Researcher: The target is a DUF1918 domain-containing protein from the Terrabacteria group: MARFSKGQRVRATSGREGVITFVALPATISLSPLTVGETRSAFVQGYVVRFDGDDKPQDVRERELEAV

The starting nanobody, numbered sequentially along its chain, is: QVQLVETGGGLVQAGGSLRLSCAASGRTFSTYSMAWFRQAPGTEREFVALINSRRITLYADSVKGRFVISRDNDKNMAYLQMNSLKSEDTAIYYCGAAKTDSIFLLQQEEAYDYWGQGTQVTVSS

Predicted structure:
Amino acid sequence: MARFSKGQRVRATSGREGVITFVALPATISLSPLTVGETRSAFVQGYVVRFDGDDKPQDVRERELEAV
Amino acid sequence: QVQLVETGGGLVQAGGSLRLSCAASGRTFSTYSMAWFRQAPGTEREFVALINSRRITLYADSVKGRFVISRDNDKNMAYLQMNSLKSEDTAIYYCGAAKTDSIFLLQQEEAYDYWGQGTQVTVSS
Repeated sequence: MARFSKGQRVRATSGREGVITFVALPATISLSPLTVGETRSAFVQGYVVRFDGDDKPQDVRERELEAV
Repeated sequence: QVQLVETGGGLVQAGGSLRLSCAASGRTFSTYSMAWFRQAPGTEREFVALINSRRITLYADSVKGRFVISRDNDKNMAYLQMNSLKSEDTAIYYCGAAKTDSIFLLQQEEAYDYWGQGTQVTVSS
């Protein structure tokens, strides 16, 4: 379940502030190991954020954000 | 600089399967992220599936478990295997290519630099 909504103001761990422009679908990132039979994956909730002063939005993971 | 051509669309009965192909021209196909989007009449273009240049994949919830995206960098091809088709899968399917590998940005059509002309998929009940 996403913690933030489109339009919500947030602060990244860098201290930069911005607005959520898109709530991404959760991504399951599959890590392909070199050894046969081993598969690892990570579940990631992501957002697209337009930070103040930037002209391009950026990918940000949920754990890197807090509400302002 | 990159041209994309989709093939493999057509008419299929519900429960059936289709495989869409996206042929890319250009020299650096392996560096591009690839995706399929679809658009039914009266709707916005909808994300279906992506595979970035590092082969990380993501699927829309509506197709998860039924569709499989893949790529063949030697042949400059991306594919969408569509199984267990439903009438709500009826749409024009578009192949897109983007320079970014960001799986969050790649869910938005604005992230894609190149698009194909689209191929019609019609699922009859």

Modeller: Every structure, gain, loss and neutral effect here is computed rather than measured.

Researcher: Take the binder mutant T57I/Y59T/F104N. In CDR2, T57 and Y59 graze target T28 and L25, respectively. In CDR3, F104 rests on target A24, V44, G46 and D59. Any binding benefit?

Modeller: None, it's a predicted liability, with no dependable pose. Asparagine probably can't replace a ring covering that largely nonpolar patch, though the other mutations may contribute. The starting design remains our reference.

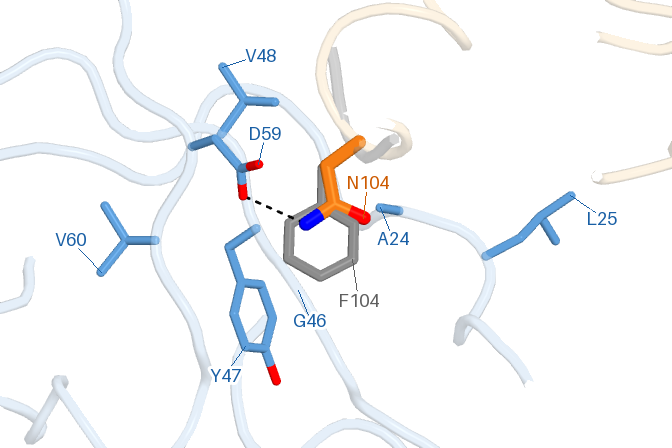
F104N near target A24, G46 and D59, with the old side chain gray, the new one orange and target residues blue. Dashes in these pictures mark polar contacts in a single prediction; the description keeps to bonds found in a majority of the models.

Researcher: Would T57D/S102N/Q108Y make binding worse or better? Besides T57's light contact, CDR3's S102 hydrogen-bonds to target D59, and Q108 lies against target F22.

Modeller: Far worse, by prediction, and the binder's placement is uncertain. Both CDR3 replacements are larger and might crowd their partners.

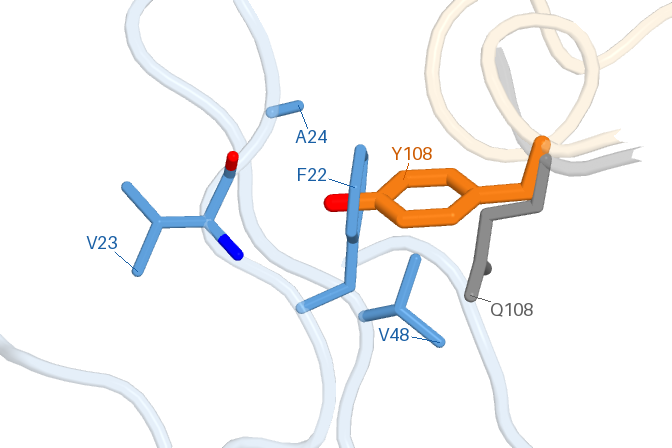
Q108Y overlaid on the reference pose, near target F22 and V48.

Researcher: Good or bad for binding: I56T/L58D/F104R? In CDR2, I56 brushes target I29 and L58 sits on target A27, while F104 covers its patch.

Modeller: Very bad in the prediction, with no clear docking. Putting charges at two hydrophobic contacts likely costs hydration without replacing the packing.

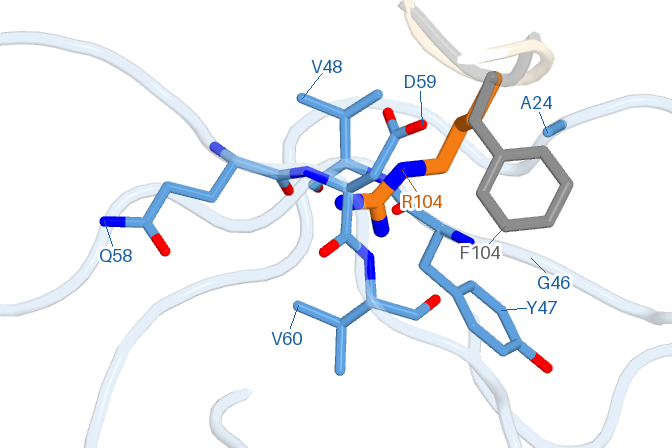
F104R overlaid on the reference pose, near target A24, G46 and D59.

Researcher: Any benefit from L58I/F104Q/L105E? Alongside the L58 and F104 contacts, CDR3's L105 touches target V48 and D59, and its backbone hydrogen-bonds to that aspartate.

Modeller: None, a large predicted loss without a reliable pose. Glutamate could repel target D59, and glutamine lacks the ring's nonpolar face.

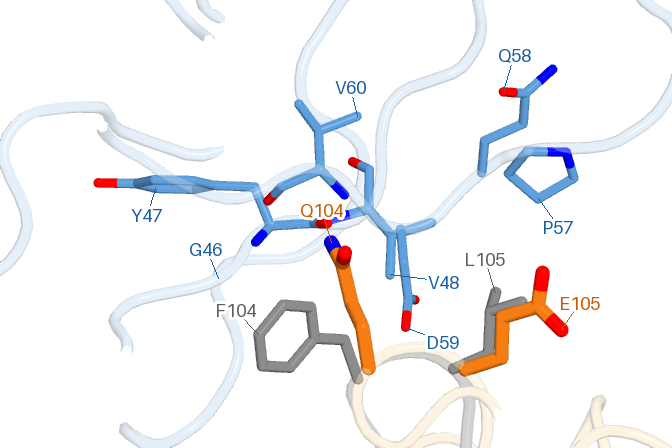
F104Q/L105E overlaid on the reference pose, near target G46, V48 and D59.

Researcher: Is F104L/L105F/Q108E worse or better? These CDR3 residues meet the target around G46, V48 and F22, respectively.

Modeller: Predicted to be much worse, with no settled placement. Positions 104 and 105 stay hydrophobic, so either shape matters or the new charge at 108 hurts. This mutant can't separate those explanations.

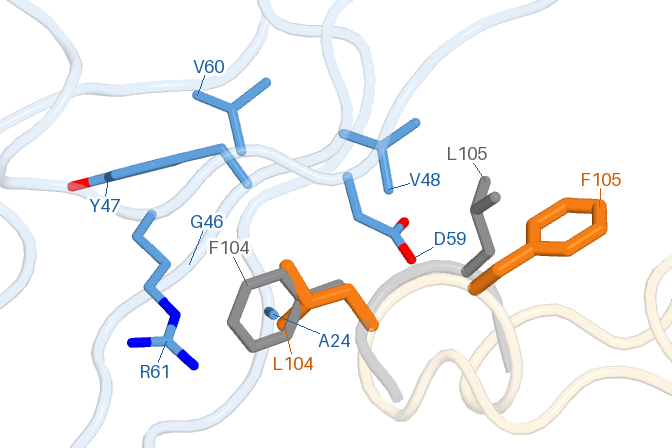
F104L/L105F near target A24, V48 and D59.

Researcher: Good or bad: L58G/Y59W/I103T? L58 contacts target A27, Y59 skims target L25, and CDR3's I103 leans on target A27 and I29.

Modeller: Bad, as modelled, and no pose is trustworthy. Glycine and threonine both remove hydrocarbon from around target A27, which may be the cost.

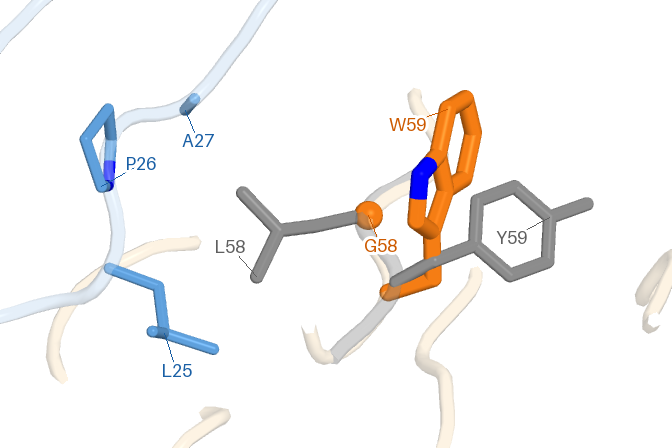
L58G/Y59W overlaid on the reference pose, near target L25, P26 and A27.

Researcher: Any benefit from N52R/R55G/L58Y, all in CDR2? N52 and R55 have no lasting target contact, and L58 rests on target A27.

Modeller: No predicted benefit, no harm. Y58 spreads over target L25, P26 and A27 and hydrogen-bonds to the P26 backbone, while R52 and G55 stay unengaged. The position seems to have room for a ring, but added contacts needn't improve a design. The reference stays.

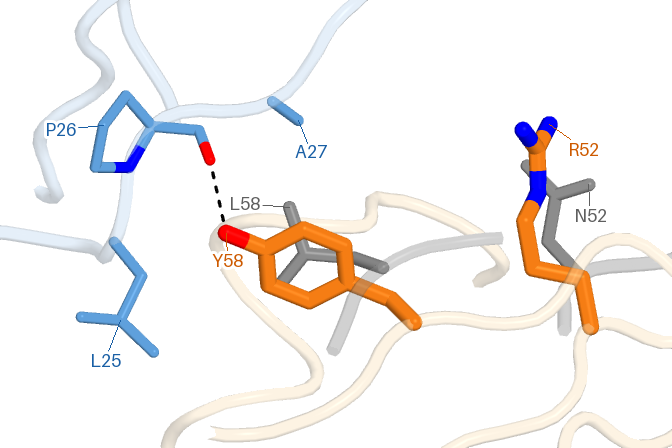
N52R/L58Y with target L25, P26 and A27.

Researcher: Worse or better with S102Y/F104I/Q108F? That replaces the serine bonded to target D59, the ring over target G46 and the glutamine on target F22.

Modeller: Far worse in the model, with no convincing pose. Extra hydrophobic bulk apparently can't compensate for losing the serine's fit or the flat ring at 104.

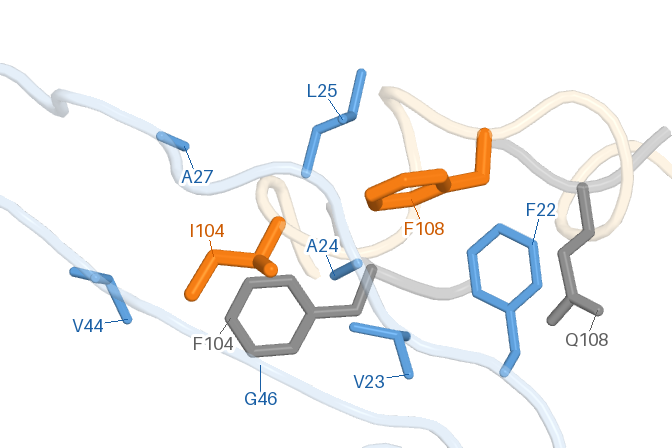
F104I/Q108F near target F22, A24 and V44.

Researcher: Good or bad: T57A/L105I? T57 only just reaches target T28. L105 contacts target V48 and D59, with a backbone bond to the latter.

Modeller: Good, a predicted gain, so this becomes the reference. A57 makes no steady contact. I105 keeps both packing partners but loses the backbone bond, and binder S102 now also packs against target D59. The loop may seat better, though the contacts don't say which mutation helps.

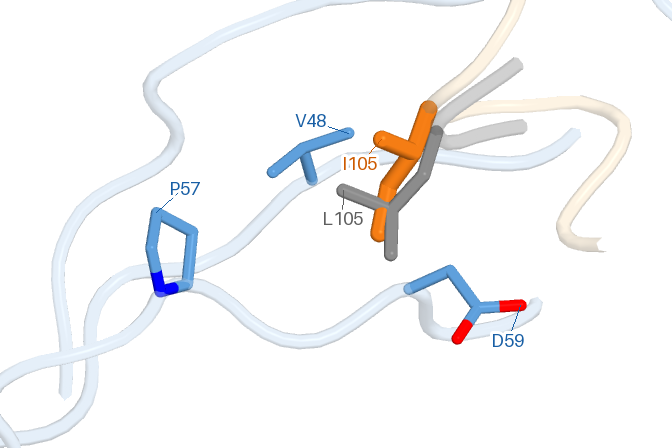
L105I near target V48, P57 and D59.

Researcher: Any benefit from I105P/A111S? I105 lies on target V48 and D59, while A111 in CDR3 has no regular partner.

Modeller: None, it's a predicted liability. P105 keeps only target V48, S111 stays unengaged, and S102 stops packing against target D59. The pose shifts: binder I56 and L58 meet target I29, and binder A57 bonds backbone to backbone with target S30. Proline may distort CDR3 more than those CDR2 contacts can repay.

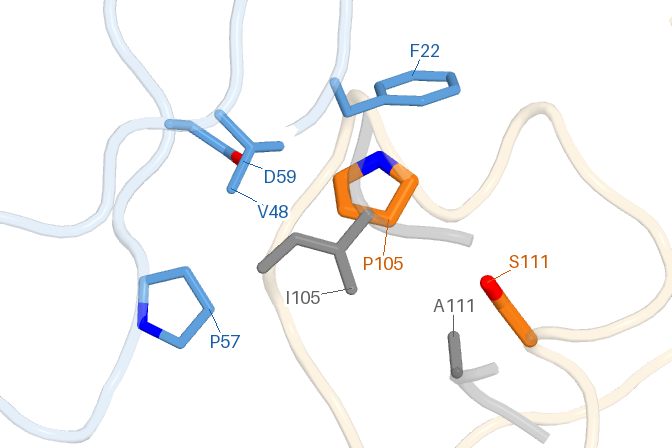
I105P/A111S with target F22, V48 and D59.

Researcher: Would Q107W/Q108M be worse or better? CDR3's Q107 lies across target F22, A24 and L25 and hydrogen-bonds to the L25 backbone. Q108 also touches target F22.

Modeller: The prediction is far worse, with placement unresolved. Tryptophan probably can't reproduce the way a slender glutamine both packs and reaches a backbone partner.

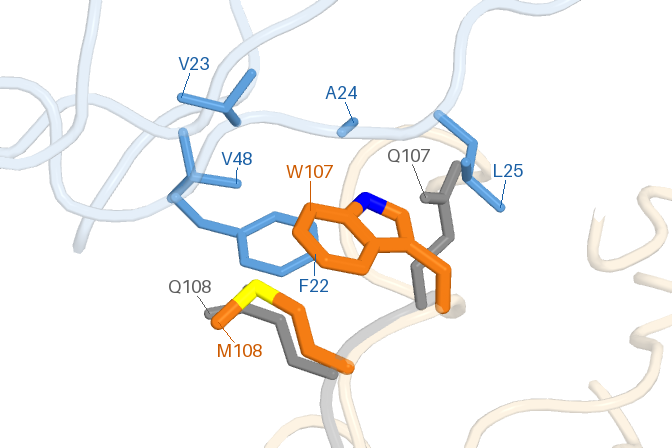
Q107W/Q108M overlaid on the reference pose, near target F22, A24 and L25.

Researcher: Good or bad: S102K/Q107W/Q108L? It changes the same glutamines beside target F22, plus the serine that bonds to and packs against target D59.

Modeller: Very bad, computationally, and without a credible pose. Lysine could in principle pair with that aspartate, but it brings no evident rescue when the glutamines go too.

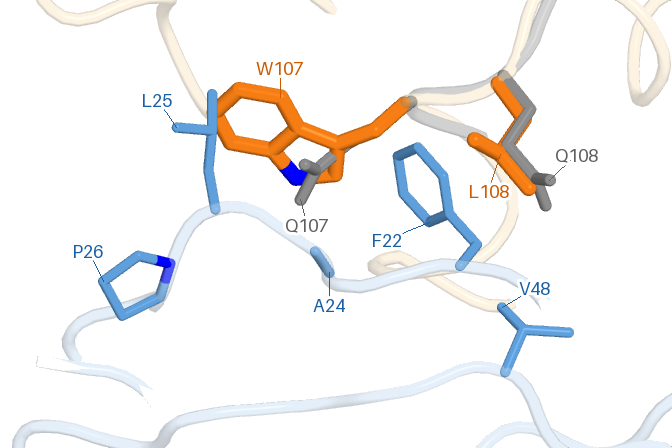
Q107W/Q108L overlaid on the reference pose, near target F22, A24 and L25.

Researcher: Any benefit from S102D/F104L? In this reference, both residues contact target D59, and F104 also covers target A24 and G46.

Modeller: None, a heavy predicted loss with uncertain docking. Aspartate would face another negative charge, while leucine offers less flat surface than phenylalanine.

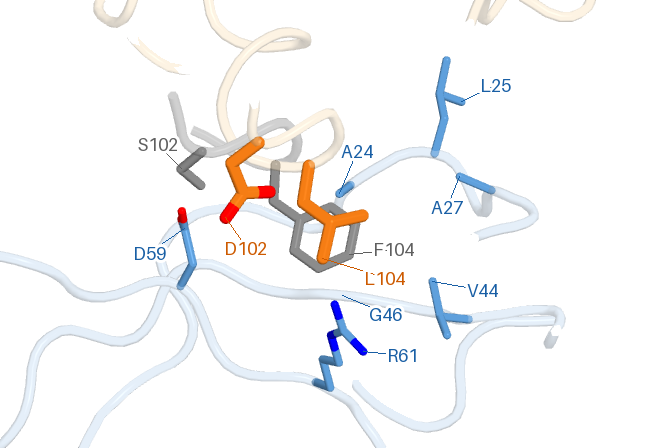
S102D/F104L near target A24, G46 and D59.

Researcher: Worse or better with L58M/S102A/Q107E? L58 sits on target A27, S102 bonds to target D59, and Q107 bonds to target L25's backbone.

Modeller: Much worse is the prediction, with no firm pose. Alanine loses the hydroxyl, and glutamate keeps glutamine's shape but trades its hydrogen-bond donor for a charge. Either could matter.

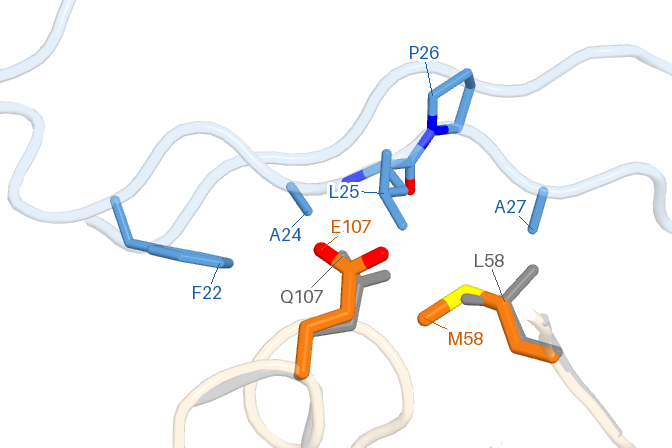
L58M/Q107E overlaid on the reference pose, near target F22, L25 and A27.

Researcher: Good or bad: T31S/Y59L/I105F? T31 in CDR1 has no stable contact, Y59 grazes target L25, and I105 meets target V48 and D59.

Modeller: Very good, a large predicted gain and our new reference. S31 stays unengaged and L59 still only grazes. F105 lies against target V48 and P57, and the backbones of binder residues 103 to 105 hydrogen-bond to target D59. The ring plausibly fills that nonpolar spot and settles the loop, though it isn't tested alone. That suggests the earlier F104L/L105F/Q108E suffers from its other mutations.

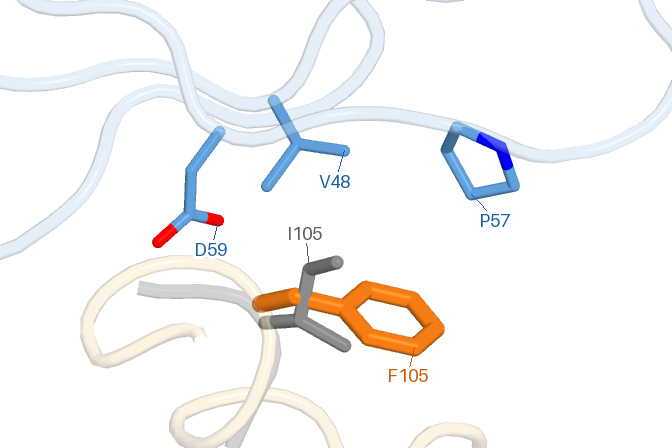
I105F near target V48, P57 and D59.

Researcher: Any benefit from L59I/I103N/Q108E? L59 brushes target L25, I103's backbone bonds to target D59, and Q108 rests on target F22.

Modeller: None, it's a severe predicted liability, with no reliable placement. Asparagine could keep a backbone bond, so lost hydrophobic character at 103 or a charge beside target F22 is a likelier cause.

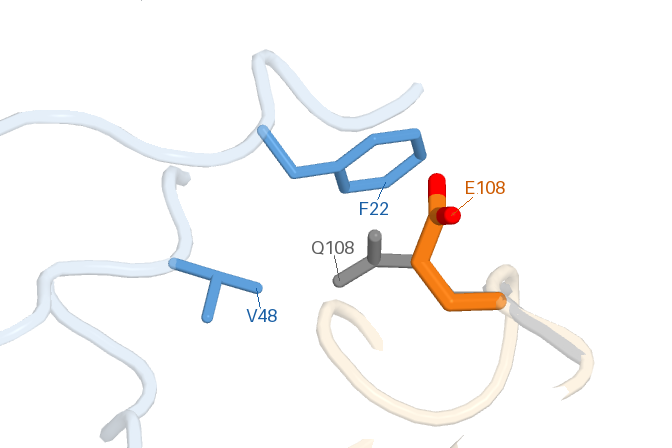
Q108E overlaid on the reference pose, near target F22 and V48.

Researcher: Would I56D/L59P/A111V be worse or better? I56 now lightly touches target T28, L59 skims target L25, and A111 has no steady partner.

Modeller: Better, as predicted, and it becomes the reference. D56 packs against target I29 and hydrogen-bonds to target S30's side chain and backbone. P59 still skims, and V111 stays unengaged. The CDR3 backbone bonds to target D59 disappear, but S102 bonds to it again, I103 meets target I29 and F105 reaches target Q58. A polar anchor for CDR2 may explain the gain, though the mutations come together.

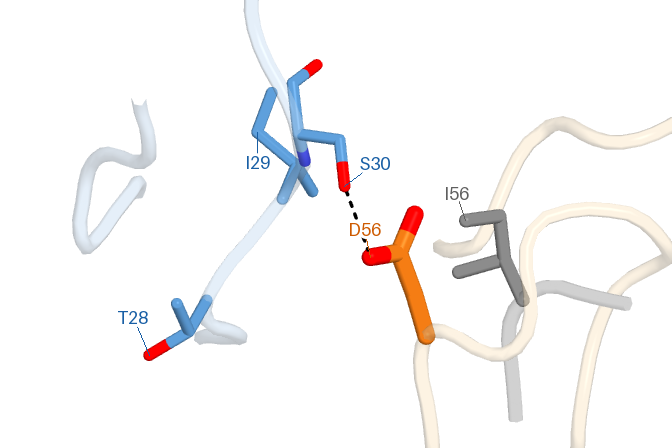
I56D near target T28, I29 and S30.

Researcher: Good or bad: D56P/S102D/Q108P? D56 holds target I29 and S30, S102 bonds to target D59, and Q108 contacts target F22.

Modeller: Very bad by prediction, with no dependable pose. Proline can't make the aspartate's side-chain bonds, the prolines may bend both loops, and D102 could repel target D59.

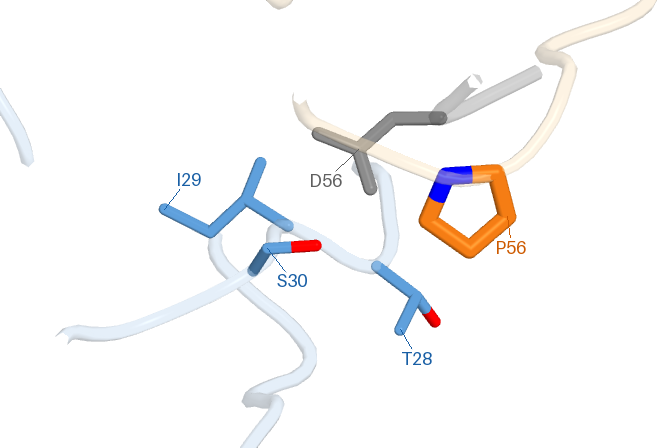
D56P overlaid on the reference pose, near target T28, I29 and S30.

Researcher: Any benefit from S102N/F104D? S102 bonds to target D59, and F104 spans target A24, V44, Q45, G46 and D59.

Modeller: None, a large predicted loss with the docking unclear. Aspartate removes the ring and puts a like charge beside target D59, probably a double cost.

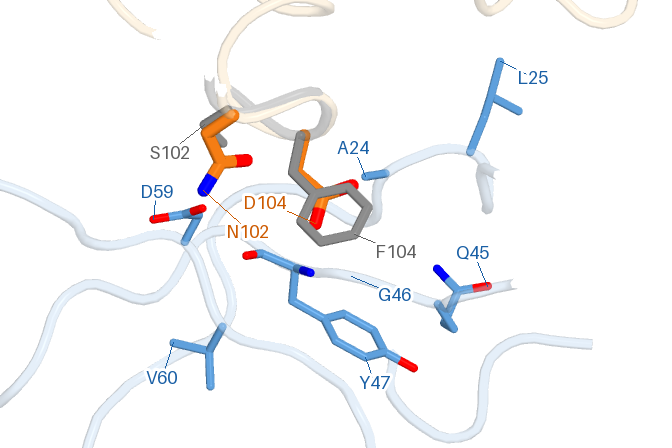
S102N/F104D overlaid on the reference pose, near target A24, G46 and D59.

Researcher: Which design is best overall?

Modeller: The one carrying T31S/I56D/T57A/Y59P/L105F/A111V relative to the start. It is predicted to bind far better, with a confidently modelled interface: QVQLVETGGGLVQAGGSLRLSCAASGRTFSSYSMAWFRQAPGTEREFVALINSRRDALPADSVKGRFVISRDNDKNMAYLQMNSLKSEDTAIYYCGAAKTDSIFFLQQEEVYDYWGQGTQVTVSS

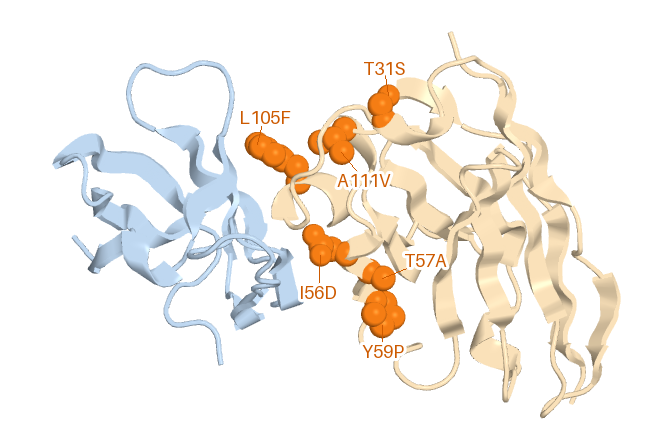
The final complex, with the target pale blue, the binder pale orange and side chains that differ from the start as orange spheres.

Researcher: What does this target want from a binder?

Modeller: The predictions favor a hydrophobic CDR3 center: isoleucine at 103 against target A27 and I29, phenylalanine at 104 over target A24 and V44 to G46, and phenylalanine at 105 against target V48 and P57. Around it, they favor a small serine at 102 bonding to target D59, and glutamines at 107 and 108 on target F22, with Q107 bonding to target L25's backbone.

Outside CDR3, framework F47 rests on target L25 and binder L58 on target A27, where tyrosine also seems tolerated. Binder D56 and R54 supply hydrogen bonds to target S30.

The predictions disfavor acidic side chains near target D59, proline at 105, and replacing S102, I103, F104, Q107 or Q108. Every mutant combines mutations, so these preferences for individual positions remain inferences.